Q: The target is a DUF4919 domain-containing protein from Deinococcus.

Target sequence: MNDLRRTVLWTVTAAGLLMGSGQAQFFTPSFQNYQTFAQRSVGYVAATVKPDFAALAVQQALKPPATPVKYKYDLARSDFAFKGQPTQQKNCAAMVQKPADQQVMAKLCLDLFNAAQTIPDLRKNNLAAGLTLLLSISLQAQTGSELSDAETNALQRGLNDILVDSGVMKGKQADLQAMYETSVMTGALIAGIAQTGAEDGQPELTDLAKVLAAVVLKGMKLN

Starting minibinder sequence: MRRSPFSLEAIVRRLGEPIKEFVARIVRLVIEANGRDDDDPRYRRFARLARSIESRLRRRRRR

Computed backbone of the complex, before any changes:
């Protein structure tokens, strides 16, 4: 058993409990809007994915069983039909109040989404891939430790099997698209904040990324 | 040990230099648009930091 992997899981649980106990009084109104953004993003995703699915997939990825997991379904089973333009940049607009500012925020998050779509290893228009990006980034932002390629693949394949078995992929394609958009936009934003804070030595940004990650992980029942 | 394709480093590499500009702009816009708590020194420090990051990124991009 990798003690670092166990430490990552316990650290995420402890941080989520602390963040869920009403620390909102520590932060300014502007910082609360970031928390609200994360809560809306996670709430949308969590409403579709049954409780404990993400926790099960993460546990299996970080603590692999002695017998290798045999995955049931091809990753293509979590593909969805992307139609029209993205819509979930509206969650970014909700961080501000003036309509002109809302338009700027939506465009910035749309630009983040479009840039993230160029990641070669991100399977486009695949819900398991979008969730894996979000959860991988949230775990890394919380702990400062990277998931391995093997852990990331195990998470993606585990999520794919759960999404198929649960019947989530039989839902409305527009809802699956919105969940994918939200997952990728939120993951890219957290990654950008976390990496900028680390590269520039700016603990306020690193702390913001941890708060956002904690909200995501709590909403997915990982705390 | 192979690195995840979804690591922070891998994502930022693909998003490129604009990711810092997007983050700085997002942080600054949220602070300016929703007001500030003048009595909280952490808020003031955070706001100055966001402006400093944005200014440095714009100089490096050569306007």
């Amino acid at each position: 058993m990798n003690d670092l992997r166990r430490t990552v899981l316990w650290t995420v649980t402890a941080a989520g409990l602390l963040m869920g106990s009403g620390q909102a009084q520590f932060f300014t109104p502007s910082f609360q809007n970031y928390q609200t953004f994360a809560q809306r993003s996670v709430g949308y995703v969590a409403a579709t994915v049954k409780p404990d699915f993400a926790a099960l997939a993460v546990q299996q990825a970080l603590k692999p069983p002695a017998t290798p997991v045999k995955y049931k379904y091809d990753l293509a089973r979590s593909d969805f039909a992307f139609k029209g333009q993205p819509t979930q940049q509206k969650n970014c607009a909700a961080m501000v109040q003036k309509p002109a500012d809302q338009q700027v925020m939506a465009k910035l998050c749309l630009d983040l989404f479009n840039a993230a779509q160029t990641i070669p290893d991100l399977r486009k228009n695949n819900l398991a891939a979008g969730l894996t990006l979000l959860l991988s980034i949230s775990l890394q932002a919380q702990t400062g430790s990277e998931l391995s390629d093997a852990e990331t693949n195990a998470l993606q394949r585990g999520l794919n099997d759960i999404l198929v078995d649960s019947g989530v992929m039989k839902g409305k394609q527009a809802d699956l698209q919105a969940m994918y958009e939200t997952s990728v936009m939120t993951g890219a934003l957290i990654a950008g904040i976390a990496q900028t804070g680390a590269e520039d030595g700016q603990p306020e940004l690193t702390d913001l990324a941890k708060v956002l990650a904690a909200v995501v992980l709590k909403g997915m029942k990982l705390n | 040990m192979r690195r995840s394709p979804f690591s922070l480093e891998a994502i930022v590499r693909r998003l490129g230099e604009p990711i810092k500009e997007f983050v700085a702009r997002i942080v600054r816009l949220v602070i300016e648009a929703n007001g500030r708590d003048d009595d909280d020194p952490r808020y003031r420090r955070f706001a100055r930091l966001a402006r400093s990051i944005e200014s440095r990124l714009r100089r490096r991009r050569r306007r």

A: The structures and binding effects here are model predictions, so experiments might show something different.

Q: What does R25Y do to the binder? Arg25, in its second helix, rests against the target's Leu108.

A: The variant is a better predicted binder and becomes the reference. The pose shifts, and Tyr25 lies against the target's Val104, Met105 and Leu108 while hydrogen bonding to Asp101. Tyrosine probably suits this patch because its ring covers nonpolar side chains and its hydroxyl can pair with the neighboring acid.

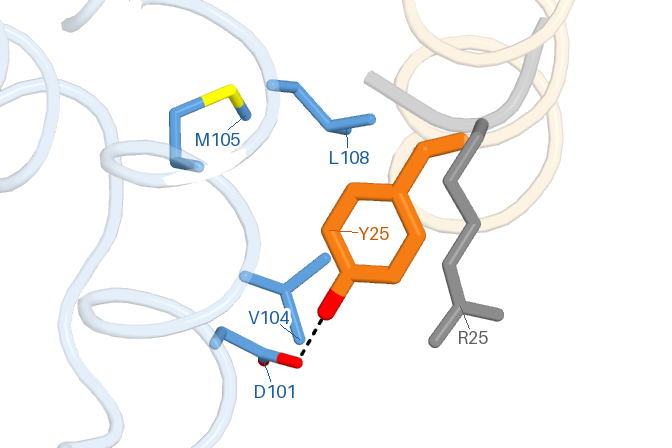
R25Y beside the target's Asp101, Val104, Met105 and Leu108, with the old side chain gray, the new one orange and target residues blue. Here and below, any dashes link polar atoms that lie close in one sampled model; the description keeps to bonds found in a majority of the models.

Q: What about F6L+F22G? Phe6, in the opening loop, touches the target's Leu122, Thr132, Leu133 and Thr152. Phe22, in the second helix, meets Met105, Leu108, Cys109, Leu112 and Leu189.

A: The calculation disfavors the pair, so the reference stays. No reliable binding arrangement emerges. Losing both rings plausibly removes too much buried surface, and glycine may also loosen the helix.

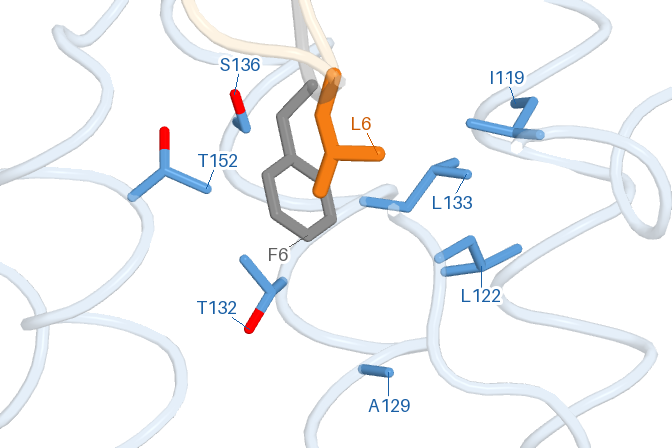
F6L among the target's Leu122, Thr132, Leu133 and Thr152.

Q: And R2G+R14Q+D40N? Arg2 grazes the target's Asp149, Arg14 in the first helix leans on Ile119 and Pro120, and the binder's loop residue Asp40 has no lasting contact.

A: This is a poorer predicted binder and is dropped. Its placement is uncertain, and the modest original contacts do not reveal which mutation is responsible.

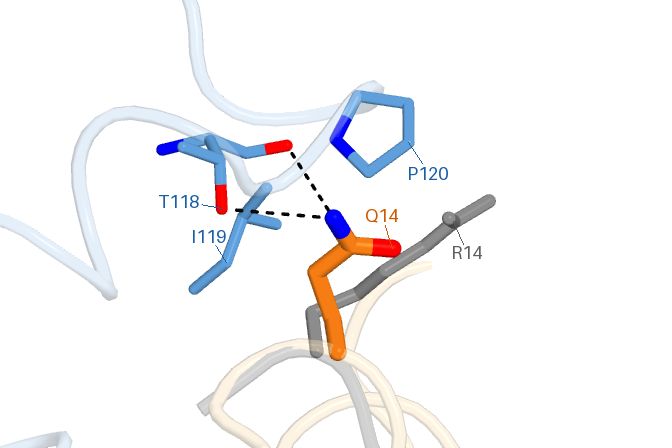
R14Q near the target's Thr118, Ile119 and Pro120.

Q: How does S7R+F22W fare? Ser7, in the opening loop, touches the target's Glu146, and Phe22 occupies the nonpolar patch around Met105 and Leu112.

A: It is predicted to be damaging, leaving the reference unchanged. The model cannot place this binder with confidence. Tryptophan may be too bulky for the patch, though Arg7 could also be at fault.

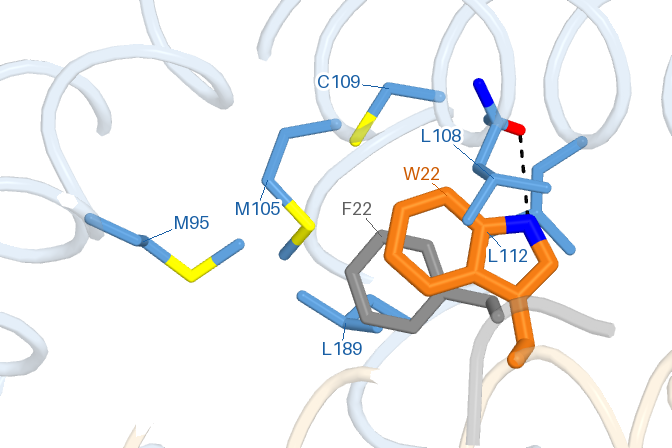
F22W among the target's Met105, Cys109, Leu112 and Leu189.

Q: What happens with F6Y+F46L? Phe6 sits by the target's Leu122 and Leu133, while Phe46, in the third helix, contacts Phe27 and Leu205.

A: The calculation favors this variant, making it the reference. Tyr6 keeps the ring's nonpolar contacts, reaches the target's Ser136 and hydrogen bonds to the backbone of Asp121. Leu46 now meets the target's Phe26. Adding a polar tip without sacrificing the ring may help, but the two mutations cannot be separated.

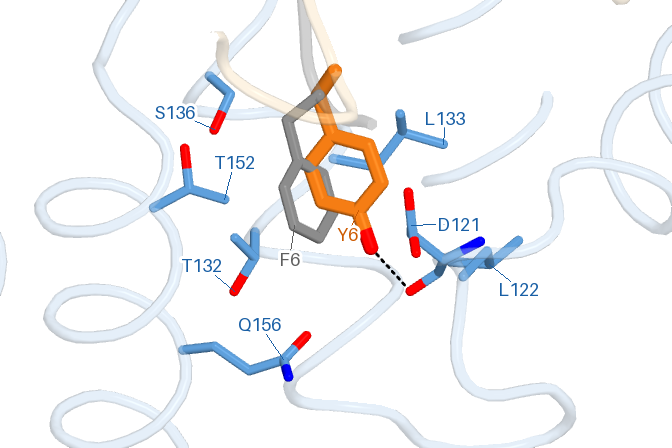
F6Y beside the target's Asp121, Leu122, Leu133 and Ser136.

Q: Consider Y6H+L15M+L49F. Tyr6 bonds to the target's Asp121 backbone, Leu15 in the first helix touches Ala115, Ala116 and Ala188, and Leu49 in the third touches Thr196, Asp200 and Gln202.

A: These are disfavored together and are not kept. His6 loses that hydrogen bond and the contacts with the target's Leu122 and Leu133. Met15 retains its partners, and Phe49 adds Leu205. The smaller, more polar ring at position 6 is therefore the likeliest cost.

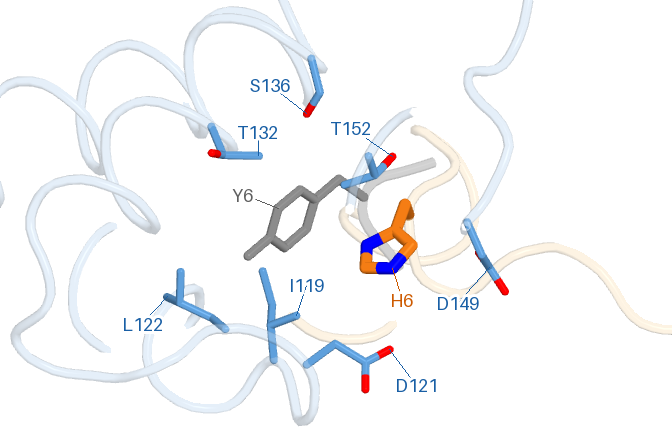
Y6H near the target's Asp121, Leu122, Asp149 and Thr152.

Q: What of Y43E+L49E? Both are in the third helix, Tyr43 against the target's Phe26 and Leu49 against Thr196, Asp200 and Gln202.

A: The result is a far poorer predicted binder, and the reference stands. There is no dependable pose to inspect. Both mutations replace hydrophobic surface with negative charge, and Glu49 would probably be repelled by the target's Asp200.

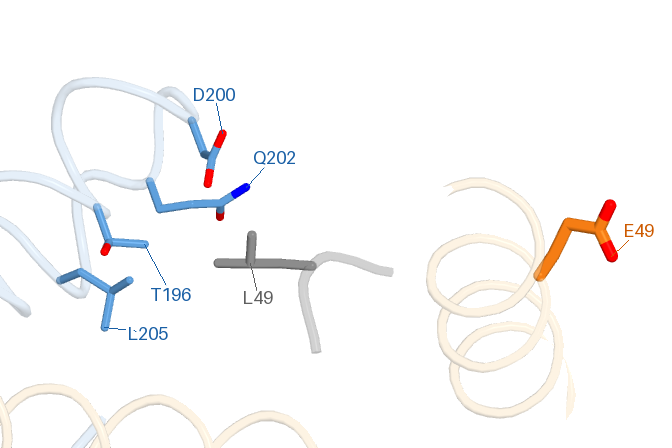
L49E laid onto the reference's pose, near the target's Thr196, Asp200, Gln202 and Leu205.

Q: How about P5R+D38E? Pro5, in the opening loop, touches the target's Asp121, Asp149 and Thr152. The binder's Asp38 makes no consistent contact.

A: The pair is predicted to be advantageous and is carried forward. Arg5 forms a salt bridge with the target's Asp149 and a hydrogen bond with Asn153, although Arg2 lets go of Asp149. Glu38 stays off the interface, so a long, positive side chain on this acidic, polar surface is the more likely explanation.

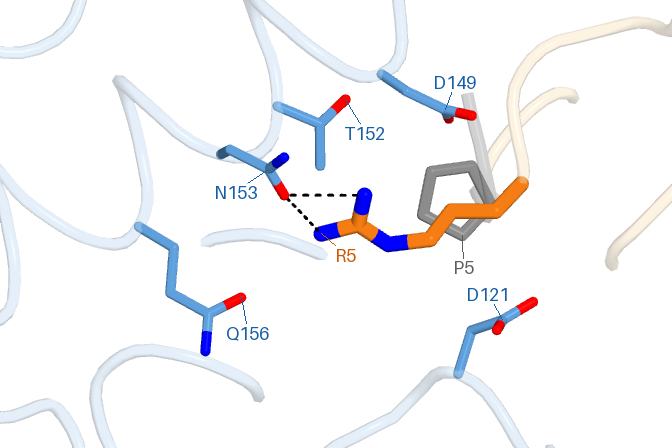
P5R beside the target's Asp121, Asp149, Thr152 and Asn153.

Q: What does E9L+V27L do? Glu9, in the first helix, just brushes the target's Gln195, and Val27, in the second, contacts Leu205.

A: The calculation strongly disfavors it, so neither mutation stays. Leu9 rests on the target's Gln195 and Leu27 still meets Leu205, while the binder's Arg5 loses its salt bridge. These contacts do not readily explain so large a decline.

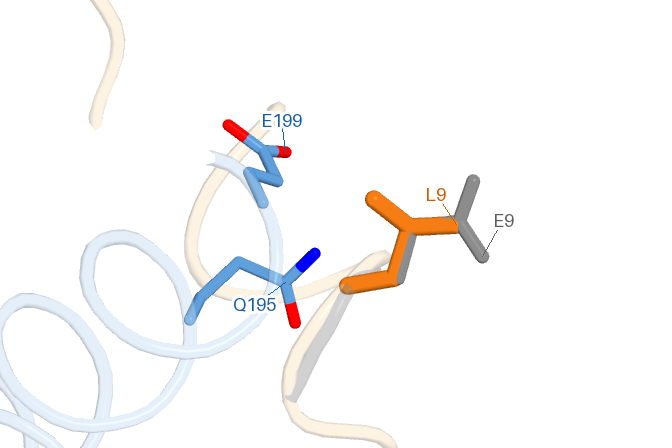
E9L near the target's Gln195 and Glu199.

Q: And V30M+S52R? Val30, in the second helix, touches the target's Phe26 and Phe31. Ser52, in the third, has no stable partner.

A: The pair is predicted to be tolerated, with about the same result as the reference, which is retained. Met30 turns to the target's Leu205 and Leu208, and Arg52 pairs with Asp200, but Arg5's bridge to Asp149 disappears. Gains and losses may simply cancel.

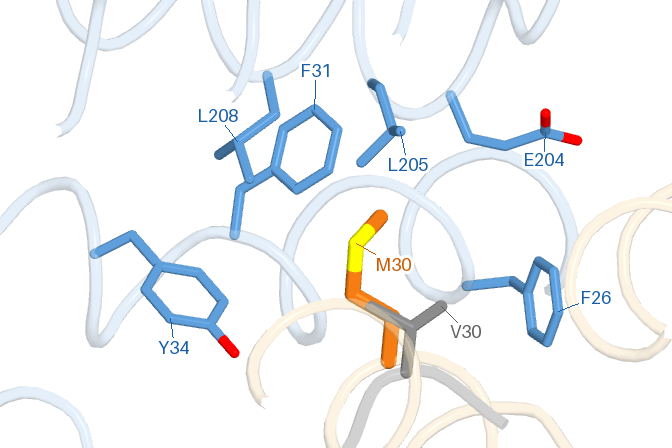
V30M among the target's Phe26, Phe31, Leu205 and Leu208.

Q: What comes of L8F+R45Q? Leu8, in the first helix, contacts the target's Ile137, Gln140, Ala191 and Gln195. Arg45, in the third, forms a salt bridge with Glu204.

A: This variant is a poorer predicted binder and is set aside. Phe8 extends to the target's Ala141 and Ala194, but Gln45 only skims Gln202 and Glu204. Losing the charge pair may outweigh anything the ring adds.

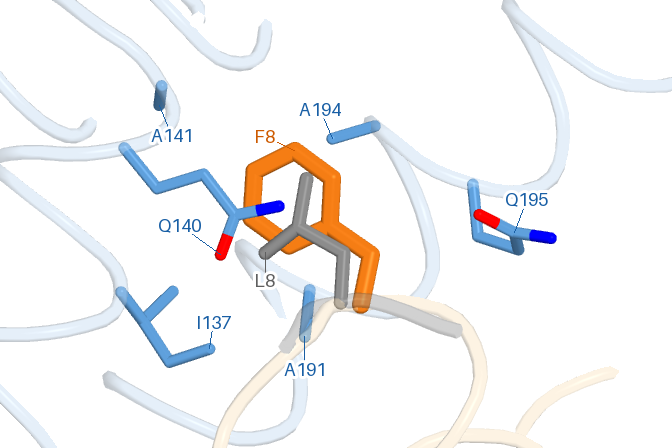
L8F among the target's Ile137, Gln140, Ala141, Ala191 and Ala194.

Q: What about L8F+R14A+V30M? Leu8 lies by the target's Ile137 and Ala191, Arg14 by Ile119 and Pro120, and Val30 by Phe26 and Phe31.

A: This combination is favored and becomes the reference. Phe8 again reaches the target's Ala141 and Ala194, where small side chains probably leave room for a ring. Ala14 touches Ile119 and hydrogen bonds through its backbone to Thr118, while Met30 meets Glu204 and Leu205. No mutation earns sole credit, but Phe8 can evidently work here, which casts suspicion on R45Q in the previous variant.

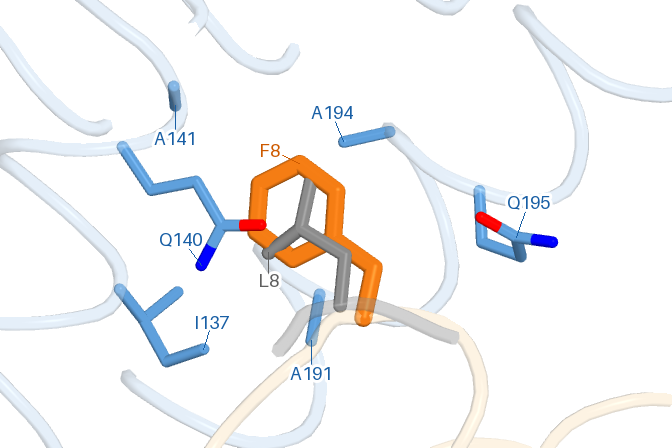
L8F beside the target's Ile137, Ala141, Ala194 and Gln195.

Q: How does Y25E+R45H compare? Tyr25 bonds to the target's Asp101 and covers Val104, Met105 and Leu108. Arg45 touches Pro203 and pairs with Glu204.

A: It is predicted to be damaging, and the reference holds. Glu25 puts a negative charge near the target's Asp101 and loses Met105, while His45 gives up the salt bridge. Both changes appear to match these acidic sites less well.

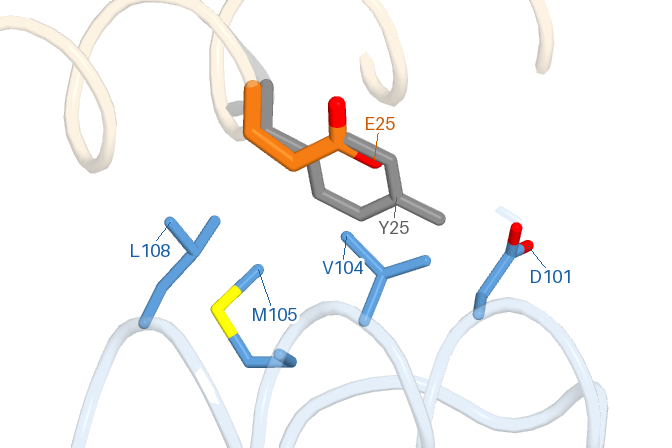
Y25E near the target's Asp101, Val104, Met105 and Leu108.

Q: What happens with R3P+L15A? Arg3, in the opening loop, has only a glancing contact with the target's Glu146. Leu15 spans Ala115, Ala116 and Ala188.

A: The calculation disfavors this variant, so it is not adopted. Pro3 remains peripheral, and Ala15 reaches only the target's Ala115. A surface made of alanines probably needs a larger partner to fill it, though proline could also alter the loop.

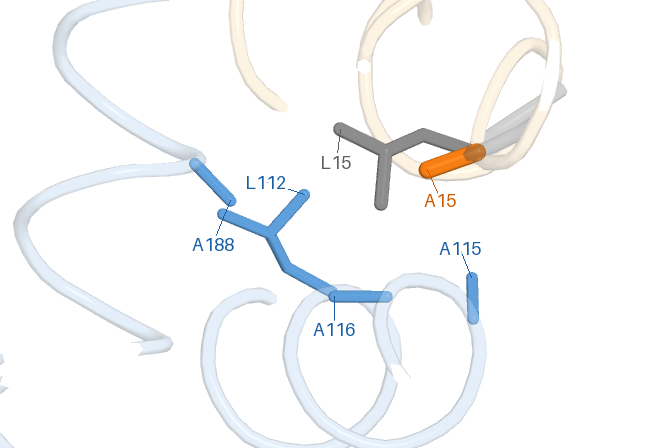
L15A near the target's Ala115, Ala116 and Ala188.

Q: And I11V+I19A? Ile11, in the first helix, touches the target's Ile119, Leu133 and Ala191. Ile19, in the second, touches Leu112 and Gly192.

A: Together they give a better predicted binder, which takes over as the reference. Val11 keeps only the target's Ala191, Ala19 hardly meets Leu112, and the binder's Val12 gains Ala191. Smaller side chains might let the helices settle more comfortably, but the mostly reduced contacts leave the gain unexplained.

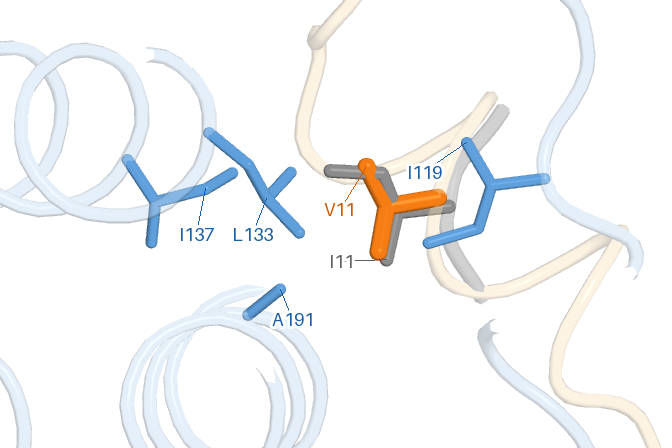
I11V among the target's Ile119, Leu133, Ile137 and Ala191.

Q: What of A14E+R28E? Ala14 contacts the target's Thr118 and Ile119, and Arg28, in the second helix, forms a salt bridge with Asp101.

A: The prediction is essentially unchanged, and the reference stays. Glu14 lies against the target's Ile119 and Pro120 without the bond to Thr118, and Glu28 has no persistent contact. That bond and the salt bridge both seem dispensable in this setting.

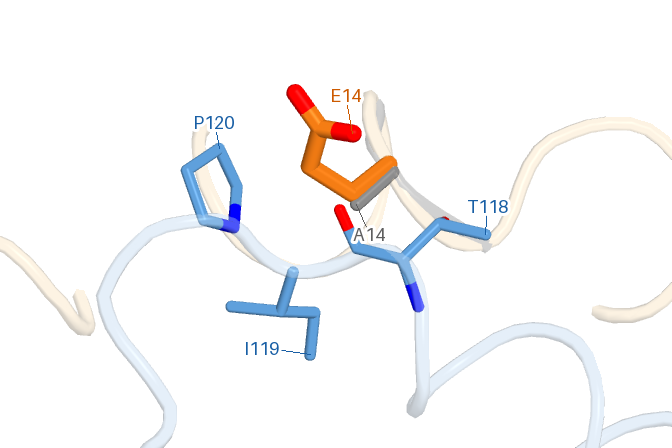
A14E beside the target's Thr118, Ile119 and Pro120.

Q: How does A19L+R45Q fare? Ala19 lightly touches the target's Leu112, while Arg45 contacts Gln202 and Pro203 and pairs with Glu204.

A: The pair is predicted to be severely damaging and is discarded. Leu19 reaches the target's Leu112 and Gly192, but Gln45 keeps only a faint contact with Gln202. The lost salt bridge is a recurring suspect. Crowding at position 19 may contribute, although earlier references accommodated isoleucine there.

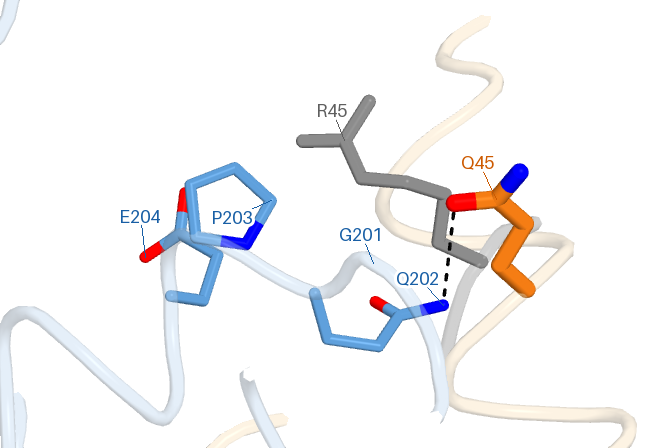
R45Q near the target's Gln202, Pro203 and Glu204.

Q: Which design is best overall?

A: The reference reached with I11V+I19A is a far better predicted binder than the start, with a confidently modelled interface. It carries P5R+F6Y+L8F+I11V+R14A+I19A+R25Y+V30M+D38E+F46L.

Its sequence is: MRRSRYSFEAVVRALGEPAKEFVAYIVRLMIEANGRDEDDPRYRRLARLARSIESRLRRRRRR

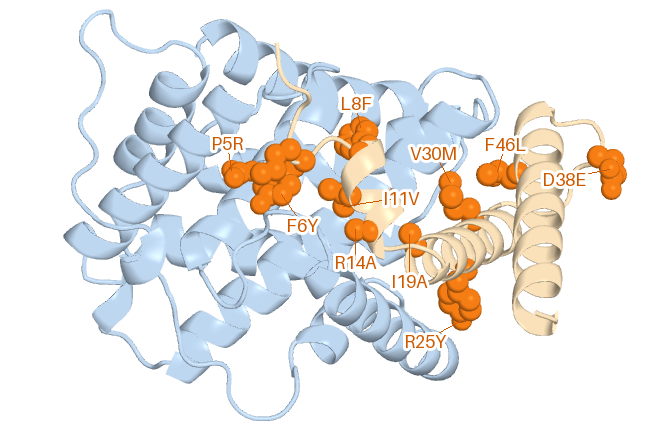
The whole final complex, with the target pale blue, the binder pale orange and side chains that differ from the start as orange spheres.

Q: What does this target want from a binder?

A: The predictions favor hydrophobic side chains of suitable size along its helices. These are the binder's Tyr6 by the target's Leu133, Phe8 by Ile137 and Ala191, Leu15 over the alanines, and Phe22 by Met105 and Leu112. Tyr25 combines a ring against Val104 and Leu108 with a hydrogen bond to Asp101, and it is the only mutation whose benefit is seen in isolation.

At the acidic edges, the calculation prefers the binder's Arg5 near the target's Asp149 and Arg45 paired with Glu204. Every variant replacing Arg45 is disfavored, though each carries another mutation too. Small residues suit binder positions 11 and 19 when introduced together, and position 14 appears fairly permissive.

The predictions argue against acids at binder positions 25 and 49, leucine or histidine at 6, glycine or tryptophan at 22, alanine at 15, and leucines at 9 and 27 together. Each warning comes from combined mutations, so none is established for a single position.